# Substitutions in a minibinder against a Deinococci AhpC/TSA family protein

The target was an AhpC/TSA family protein from Deinococci.

Target sequence: MFFNVECAACVTRGIPFLKRLHHEYGGQVNVLGIHTSRGHRLLERDRVEPTVRRFAESFAKLPFPVALDLDGHIAETWQTEGTPHWLAFAVDGTLLRSVYGSQENAQTRLEYLLAELVQRP

Starting minibinder: QNNFYLSRKIIKVNGRKYRLRVFYDSLDKKSLRLEKKVIKEAKKELKKNPEGIELEIDIGDYKFFVVARRLKQ

The two are predicted to dock like this:
Amino acid sequence: MFFNVECAACVTRGIPFLKRLHHEYGGQVNVLGIHTSRGHRLLERDRVEPTVRRFAESFAKLPFPVALDLDGHIAETWQTEGTPHWLAFAVDGTLLRSVYGSQENAQTRLEYLLAELVQRP
Amino acid sequence: QNNFYLSRKIIKVNGRKYRLRVFYDSLDKKSLRLEKKVIKEAKKELKKNPEGIELEIDIGDYKFFVVARRLKQ
Repeated sequence: MFFNVECAACVTRGIPFLKRLHHEYGGQVNVLGIHTSRGHRLLERDRVEPTVRRFAESFAKLPFPVALDLDGHIAETWQTEGTPHWLAFAVDGTLLRSVYGSQENAQTRLEYLLAELVQRP
Repeated sequence: QNNFYLSRKIIKVNGRKYRLRVFYDSLDKKSLRLEKKVIKEAKKELKKNPEGIELEIDIGDYKFFVVARRLKQ
């Protein structure tokens, strides 16, 4: 999940959903948060890592890794539309889904995909 | 599961404008009432640190994470 700590939908809906996915599918699906600076007013560049680390490790206690997209290059390369943005990959690296937006549609679509993938031998 | 919430406000301290972010680990009527205390504490810290602040504040069983950044005007 591409996110930013300044993104309300990311913090209030995206992070709790990603924690649930990690809890339910963590043996079969790897989840990753990507904190992107693209399209957001930034912490000063040298403050991004310490603030996100404190949010993820101390405050939210996230059970999954968080990567930093400091210049927004990763978000641009994958043609994200904003935050939150979801990418799902097969084990061979094939992009299966790219979903932008709020929790009502994105969560349902992602849950159907993950349920289908974990049922396959 | 914790229900995280993000409150965003513009505040002014000693003539400086700040973008204030308050993260909640629980959202209910009590945590919303406690926001006033959290903002008051953040304003005190901004007087000491006018460039900006990051605070973790515990009030009873409620946790808050506060980030304030100075807005250039």

Every structure and change in binding described here was predicted by computer, not measured in the lab.

## 1. F65M

The first substitution replaced F65 in the binder's fourth strand. Its contacts were unknown, since the starting design could not be placed reliably on the target.

The mutant was a better predicted binder and became the reference, the design to beat. M65 lay against the target's R54, F55 and F59. Flexible, nonpolar methionine may have fitted this helical surface more easily than a rigid ring.

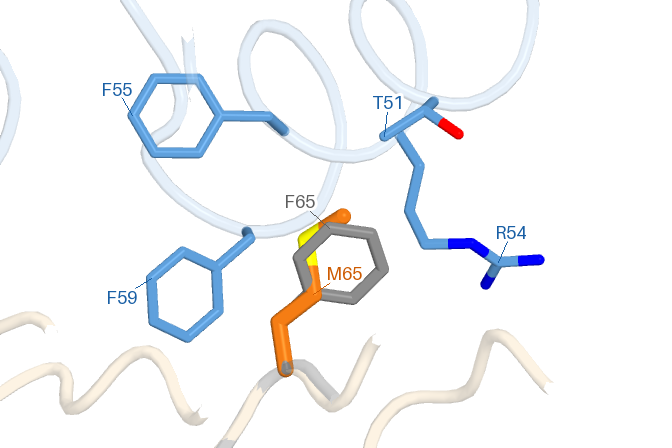
F65M beside target T51, R54, F55 and F59, with the old side chain gray, the new one orange and the target's residues blue. Each close-up shows one of several predicted models, with close polar atoms joined by dashes; a bond that most other predictions lack is treated as absent in the text.

## 2. N2A and F23M

The binder's loop residue N2 only grazed target P16 and K19, while F23, in the second strand, packed against target V5, V11, F55 and F59.

Predicted binding was much weaker, with no reliable pose. Removing a ring from that hydrophobic cluster seemed the likelier cause, although N2A could have contributed.

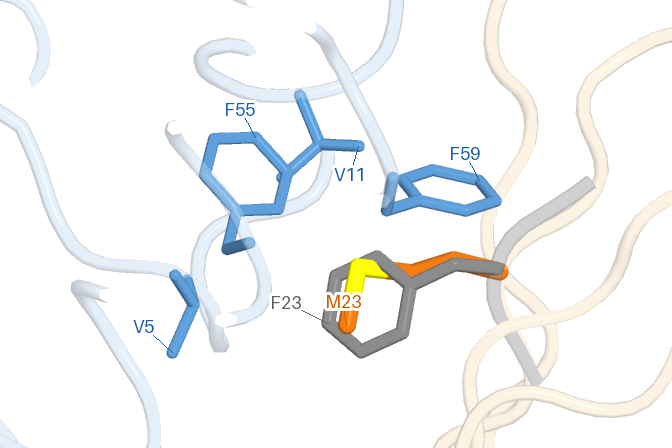
F23M with target V5, V11, F55 and F59.

## 3. E54Q and R69Y

The binder's E54, in the third strand, formed salt bridges with target R47 and R54 and a hydrogen bond with T51. Its R69, in the fourth strand, brushed target L43 and E44.

This mutant was a poorer predicted binder. Q54 hydrogen-bonded to target T51 and R54, and Y69 packed against L43 and R47. Neutral glutamine cannot form salt bridges, a loss the new contacts may not have repaid.

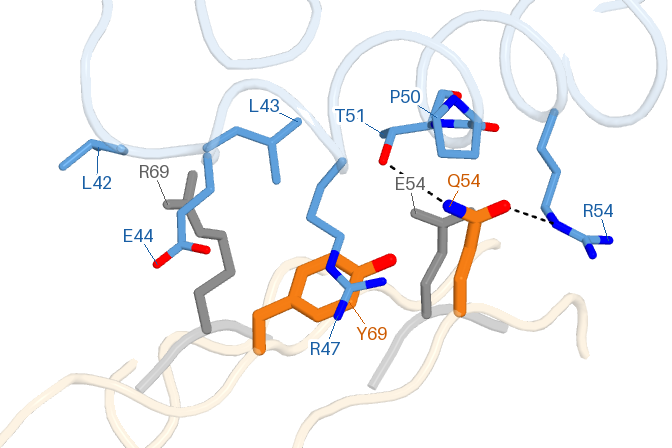
E54Q and R69Y near target L43, E44, R47, T51 and R54.

## 4. R19W and E54R

In the binder's second strand, R19 paired with target E6, lay against L42 and hydrogen-bonded to that residue's backbone. Binder E54 still paired with the target's arginines.

The result was a far poorer predicted binder that could not be docked with confidence. Either substitution could have been responsible: tryptophan removed a charge suited to target E6, and arginine brought positive charge toward target R47 and R54.

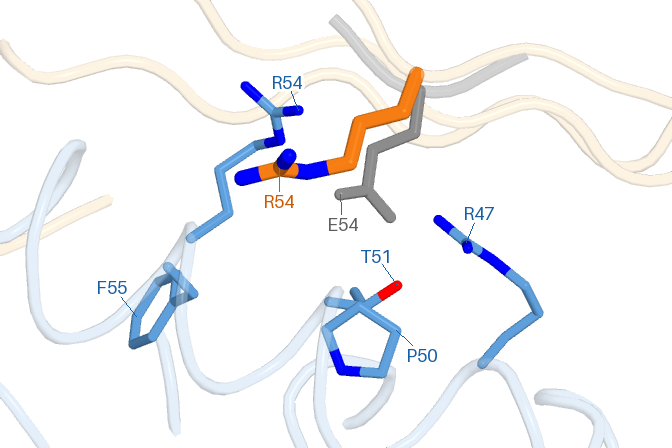
E54R, overlaid on the reference pose, near target R47, T51 and R54.

## 5. L6Q and E56W

The binder's L6, in the first strand, packed against target E6, A8 and V11, with a backbone hydrogen bond to T12. Its third-strand E56 formed a salt bridge with target R54 and a hydrogen bond with S58.

Predicted binding weakened sharply, and no dependable pose emerged. Both substitutions plausibly mismatched their surroundings, putting a polar group on a largely nonpolar patch and a bulky ring in place of a paired charge.

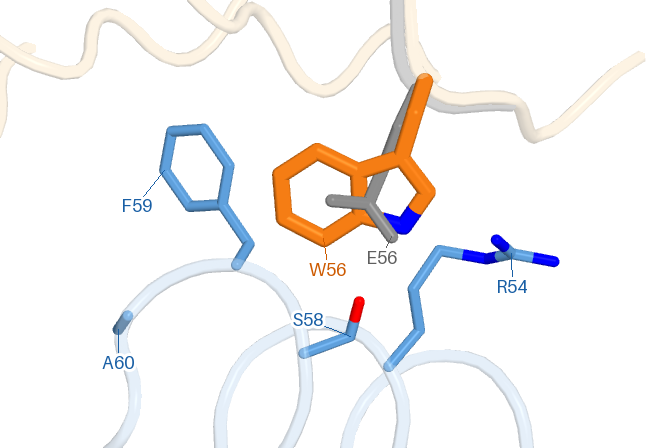
E56W, overlaid on the reference pose, near target R54, S58 and F59.

## 6. R19L and R69E

This mutant replaced binder R19, the partner of target E6 and L42, and binder R69, at the fringe of target L43 and E44.

It was a much poorer predicted binder, lacking a reliable pose. Leucine could not reproduce R19's polar bonds, and glutamate may have been repelled by target E44. Their separate effects were unresolved.

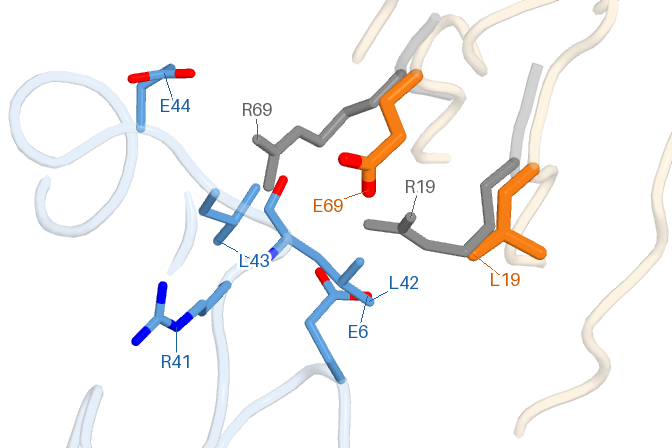
R69E and R19L with target E6, L42, L43 and E44.

## 7. E54K

Here the only substitution was at binder E54, which engaged target R47, T51 and R54.

Predicted binding was far weaker, and the placement became uncertain. Lysine probably turned attraction to the arginines into repulsion. With the earlier glutamine and arginine mutants, this pointed to a need for negative charge here.

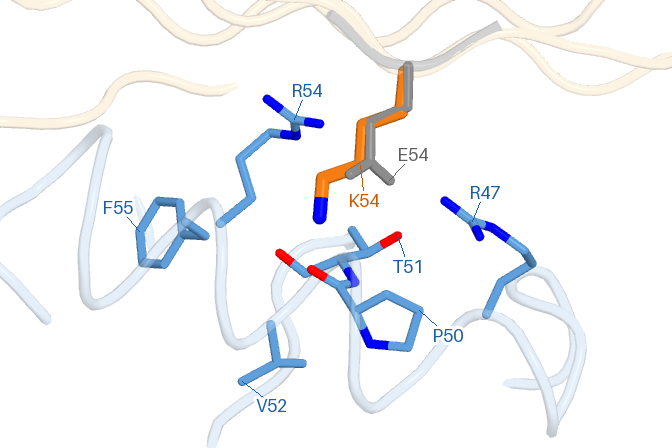
E54K, overlaid on the reference pose, near target R47, T51 and R54.

## 8. K63W and R69F

The binder's K63, in the fourth strand, rested on target F59, close to the like-charged K61. Binder R69 lightly touched target L43 and E44.

The aromatic pair made a far poorer predicted binder, with no trustworthy pose. Removing the charge near target K61 might have been expected to help, and the old contacts did not clearly explain the loss.

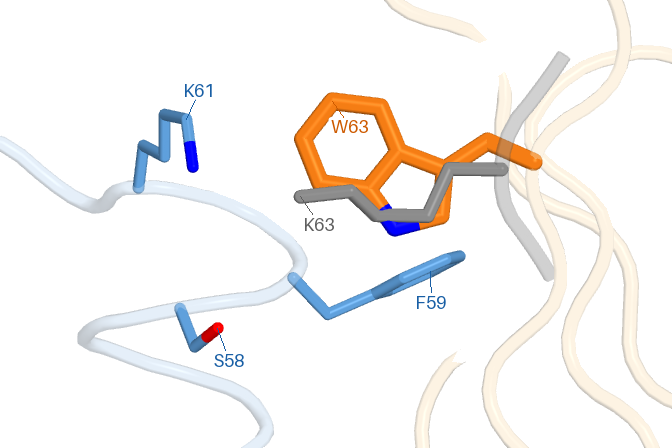
K63W beside target S58, F59 and K61.

## 9. F4Y and M65F

The binder's first-strand F4 packed against target V11, I15, P16, F59 and A60. The second substitution restored phenylalanine where binder M65 met target R54, F55 and F59.

Predicted binding was weaker. Yet Y4 kept the packing and added hydrogen bonds to target T12, K19 and the A60 backbone, while F65 also reached T51. Binder E54 and E56 lost their packing on target R54, and binder K63 its packing on F59. The rigid F65 ring may have disturbed its neighbors, though the tyrosine's effect was not isolated.

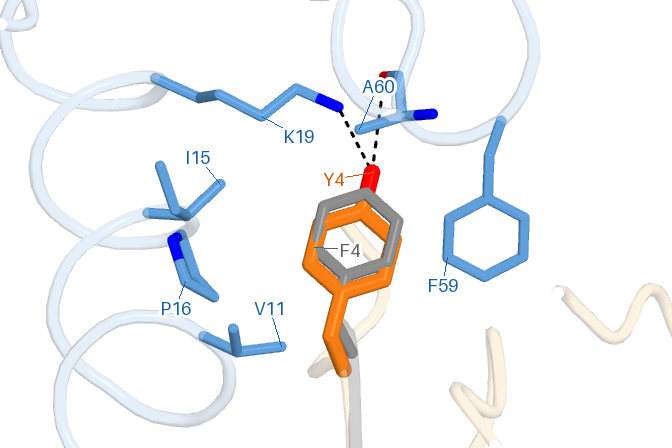
F4Y among target V11, I15, P16, K19, F59 and A60.

## 10. Y5N and Y24R

Both binder tyrosines were peripheral: Y5, in the first strand, skimmed target T12, and Y24, in the second, skimmed F59.

This mutant was a better predicted binder and became the reference. N5 lightly touched target V11 and T12, and R24 stayed at the edge of F59. Such faint contacts did not explain the gain or show which substitution mattered.

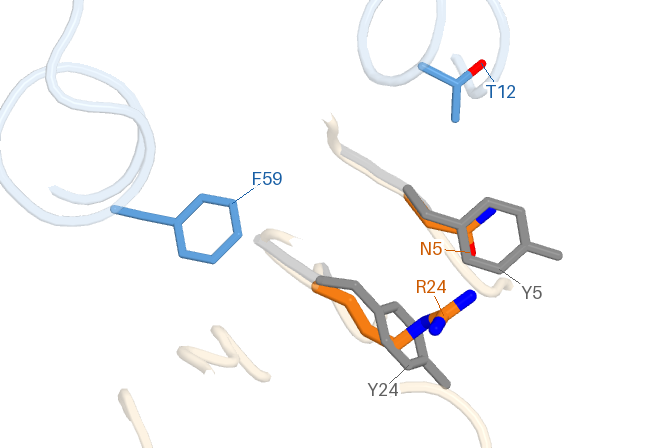
Y5N and Y24R with target T12 and F59.

## 11. F23K

Binder F23, which nestled among target V5, V11, F55 and F59, was changed to lysine.

Predicted binding became much weaker, and no convincing pose remained. Burying a charge among nonpolar groups was probably costly. Since the earlier mutant carrying methionine here also fared badly, the ring's shape may have mattered too.

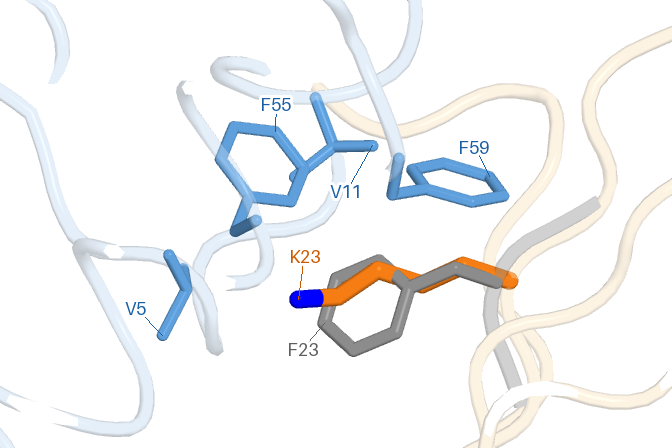
F23K, overlaid on the reference pose, among target V5, V11, F55 and F59.

## 12. D25G and F64L

The binder's loop residue D25 lay against target F59, which its fourth-strand F64 only brushed.

The mutant was a far poorer predicted binder and had no reliable placement. These modest contacts hardly accounted for that. Glycine may have loosened the loop, or the smaller leucine may have unsettled the binder's own packing.

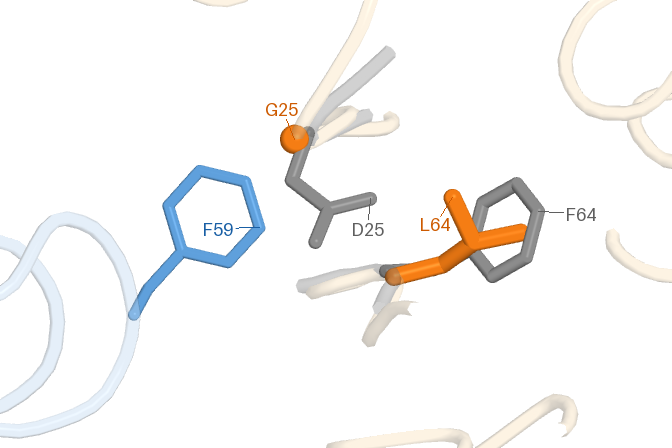
D25G and F64L, overlaid on the reference pose, near target F59.

## 13. R21L and K72P

Binder R21, in the second strand, formed a salt bridge with target E6. Binder K72, in the terminal loop, had no lasting contact with the target.

Predicted binding was much stronger, making this mutant the reference. L21 packed against target E6 and L42, while P72 remained out of contact. Binder R69 settled onto target L42 and L43, and binder L6 gained a backbone hydrogen bond to T12, though F4 left target V11. A compact nonpolar side chain may have let the surfaces fit more closely, but an indirect contribution from proline could not be excluded.

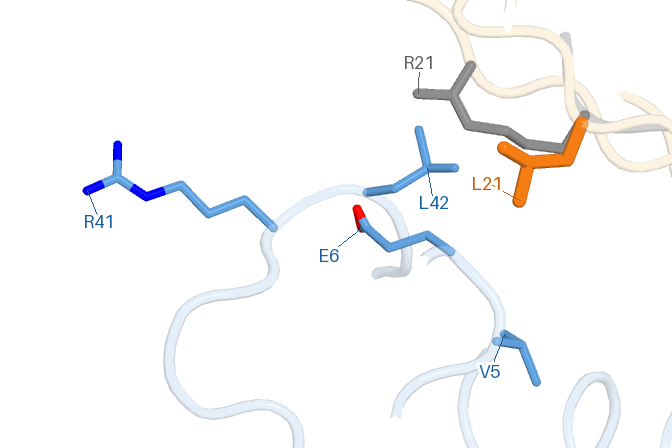
R21L beside target V5, E6, R41 and L42.

## 14. R8Y and L21F

The binder's first-strand R8 hydrogen-bonded to the backbone of target E6, and its L21 packed against target E6 and L42.

These substitutions gave a much poorer predicted binder. F21 kept the same partners, but Y8 made no stable contact. Hydrogen bonds from binder N2 to target K19 and from binder L6 to target T12 also disappeared. Losing R8's bond, or adding bulk at position 21, may have shifted the binder.

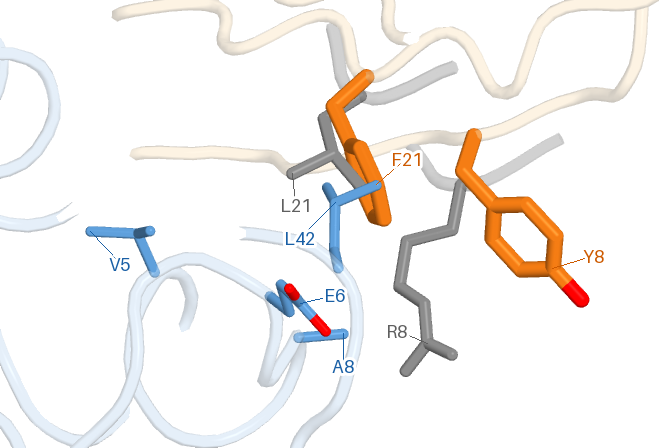
L21F and R8Y near target V5, E6, A8 and L42.

## 15. F4R

Binder F4 now lay against target I15, P16, F59 and A60.

With arginine there, predicted binding was weaker. R4 left that patch for target T12. Binder N5 gained contacts with target V11 and T12, but binder N2, L6 and K63 lost hydrogen bonds. The charged side chain was probably a poor match for the nonpolar site.

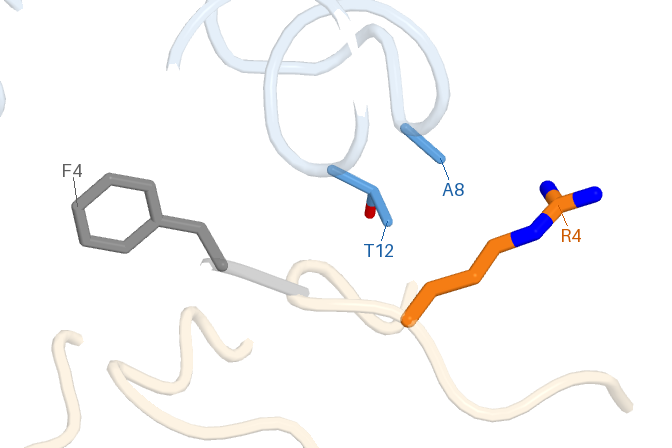
R4 near target A8 and T12, with the earlier F4 binder overlaid on the F4R pose.

## 16. R24Q and R69Q

Binder R24 grazed target F59. Binder R69 by now packed against target L42 and L43 and formed a salt bridge with E44, despite the nearby positive charge of R47.

The mutant proved a poorer predicted binder. Q24 remained peripheral, and Q69 kept the packing without the salt bridge. Binder N2 and L6 again lost hydrogen bonds. The missing charge pair was a plausible cause, though position 69 was never changed alone.

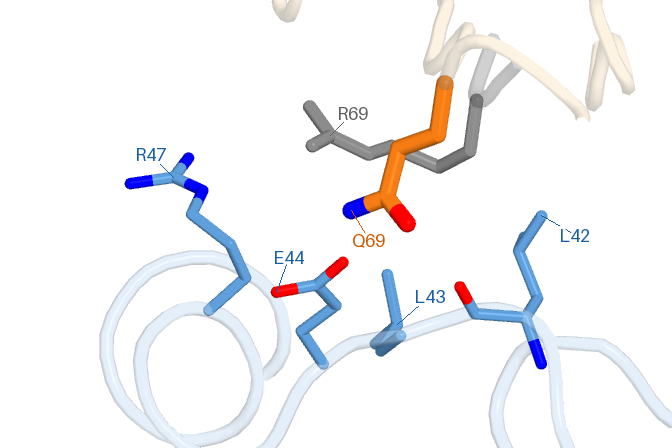
R69Q with target L42, L43, E44 and R47.

## 17. M65K

Lysine replaced binder M65, which lay across target R54, F55 and F59.

Predicted binding was far weaker, with no credible pose. Lysine resembles methionine in length and flexibility, so its charge was the likely problem, both against the aromatic rings and beside target R54.

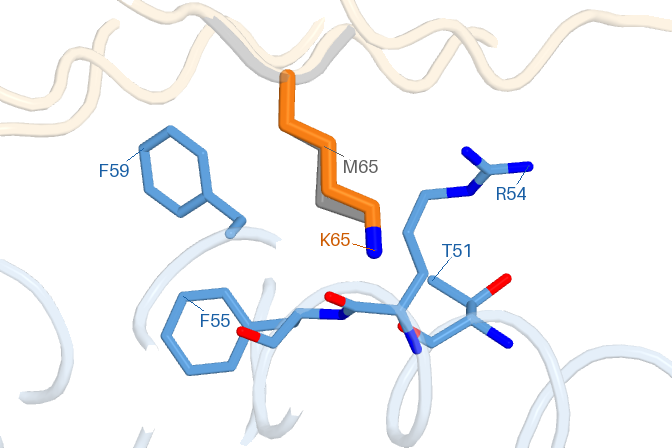
M65K, overlaid on the reference pose, near target R54, F55 and F59.

## 18. R8K

This substitution changed binder R8, the hydrogen-bond donor to the backbone of target E6.

Predicted binding was essentially unchanged, and the reference was retained. K8 made the same bond, and binder F4 regained contact with target V11. Either long, positively charged donor apparently served.

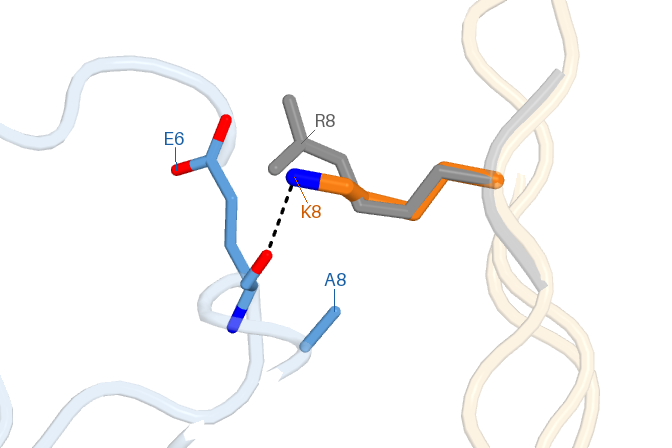
R8K beside target E6 and A8.

## What the target wanted from a binder

The best design was mutant 13, carrying Y5N, R21L, Y24R, F65M and K72P. It was a far better predicted binder than the start, with a confidently modelled interface.

Final sequence: QNNFNLSRKIIKVNGRKYRLLVFRDSLDKKSLRLEKKVIKEAKKELKKNPEGIELEIDIGDYKFMVVARRLPQ

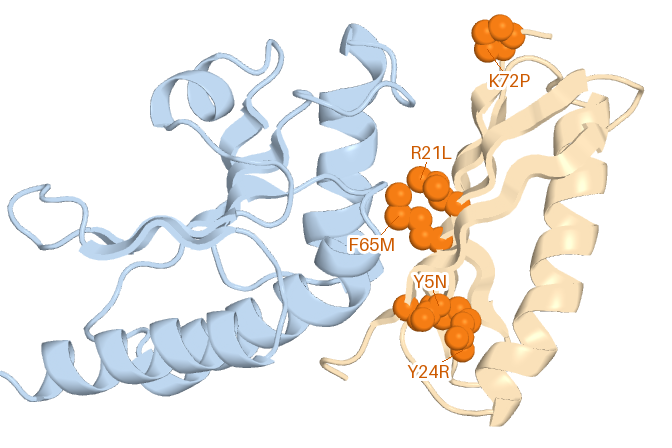
The final complex, with the target pale blue, the binder pale orange and side chains differing from the start as orange spheres.

The predictions favored nonpolar side chains over the target's hydrophobic surface around V11, I15, F55 and F59: phenylalanine at binder positions 4 and 23, leucine at 6 and flexible methionine at 65. Leucine at binder position 21 appeared to suit target E6 and L42.

Around this core, they favored complementary polar groups. Glutamates at binder positions 54 and 56 met the target's R47, T51, R54 and S58. Arginine at binder position 69 paired with target E44, arginine at 19 lay against L42, and arginine or lysine at 8 reached the E6 backbone. Support was firmest at positions 4, 8, 23, 54 and 65, which were each changed alone.

The substitutions to avoid, by these predictions, were positive charges at binder positions 4, 23 and 65 and charge reversal at 54. Mutants that put large rings in place of charged contact residues also consistently gave weaker predicted binding.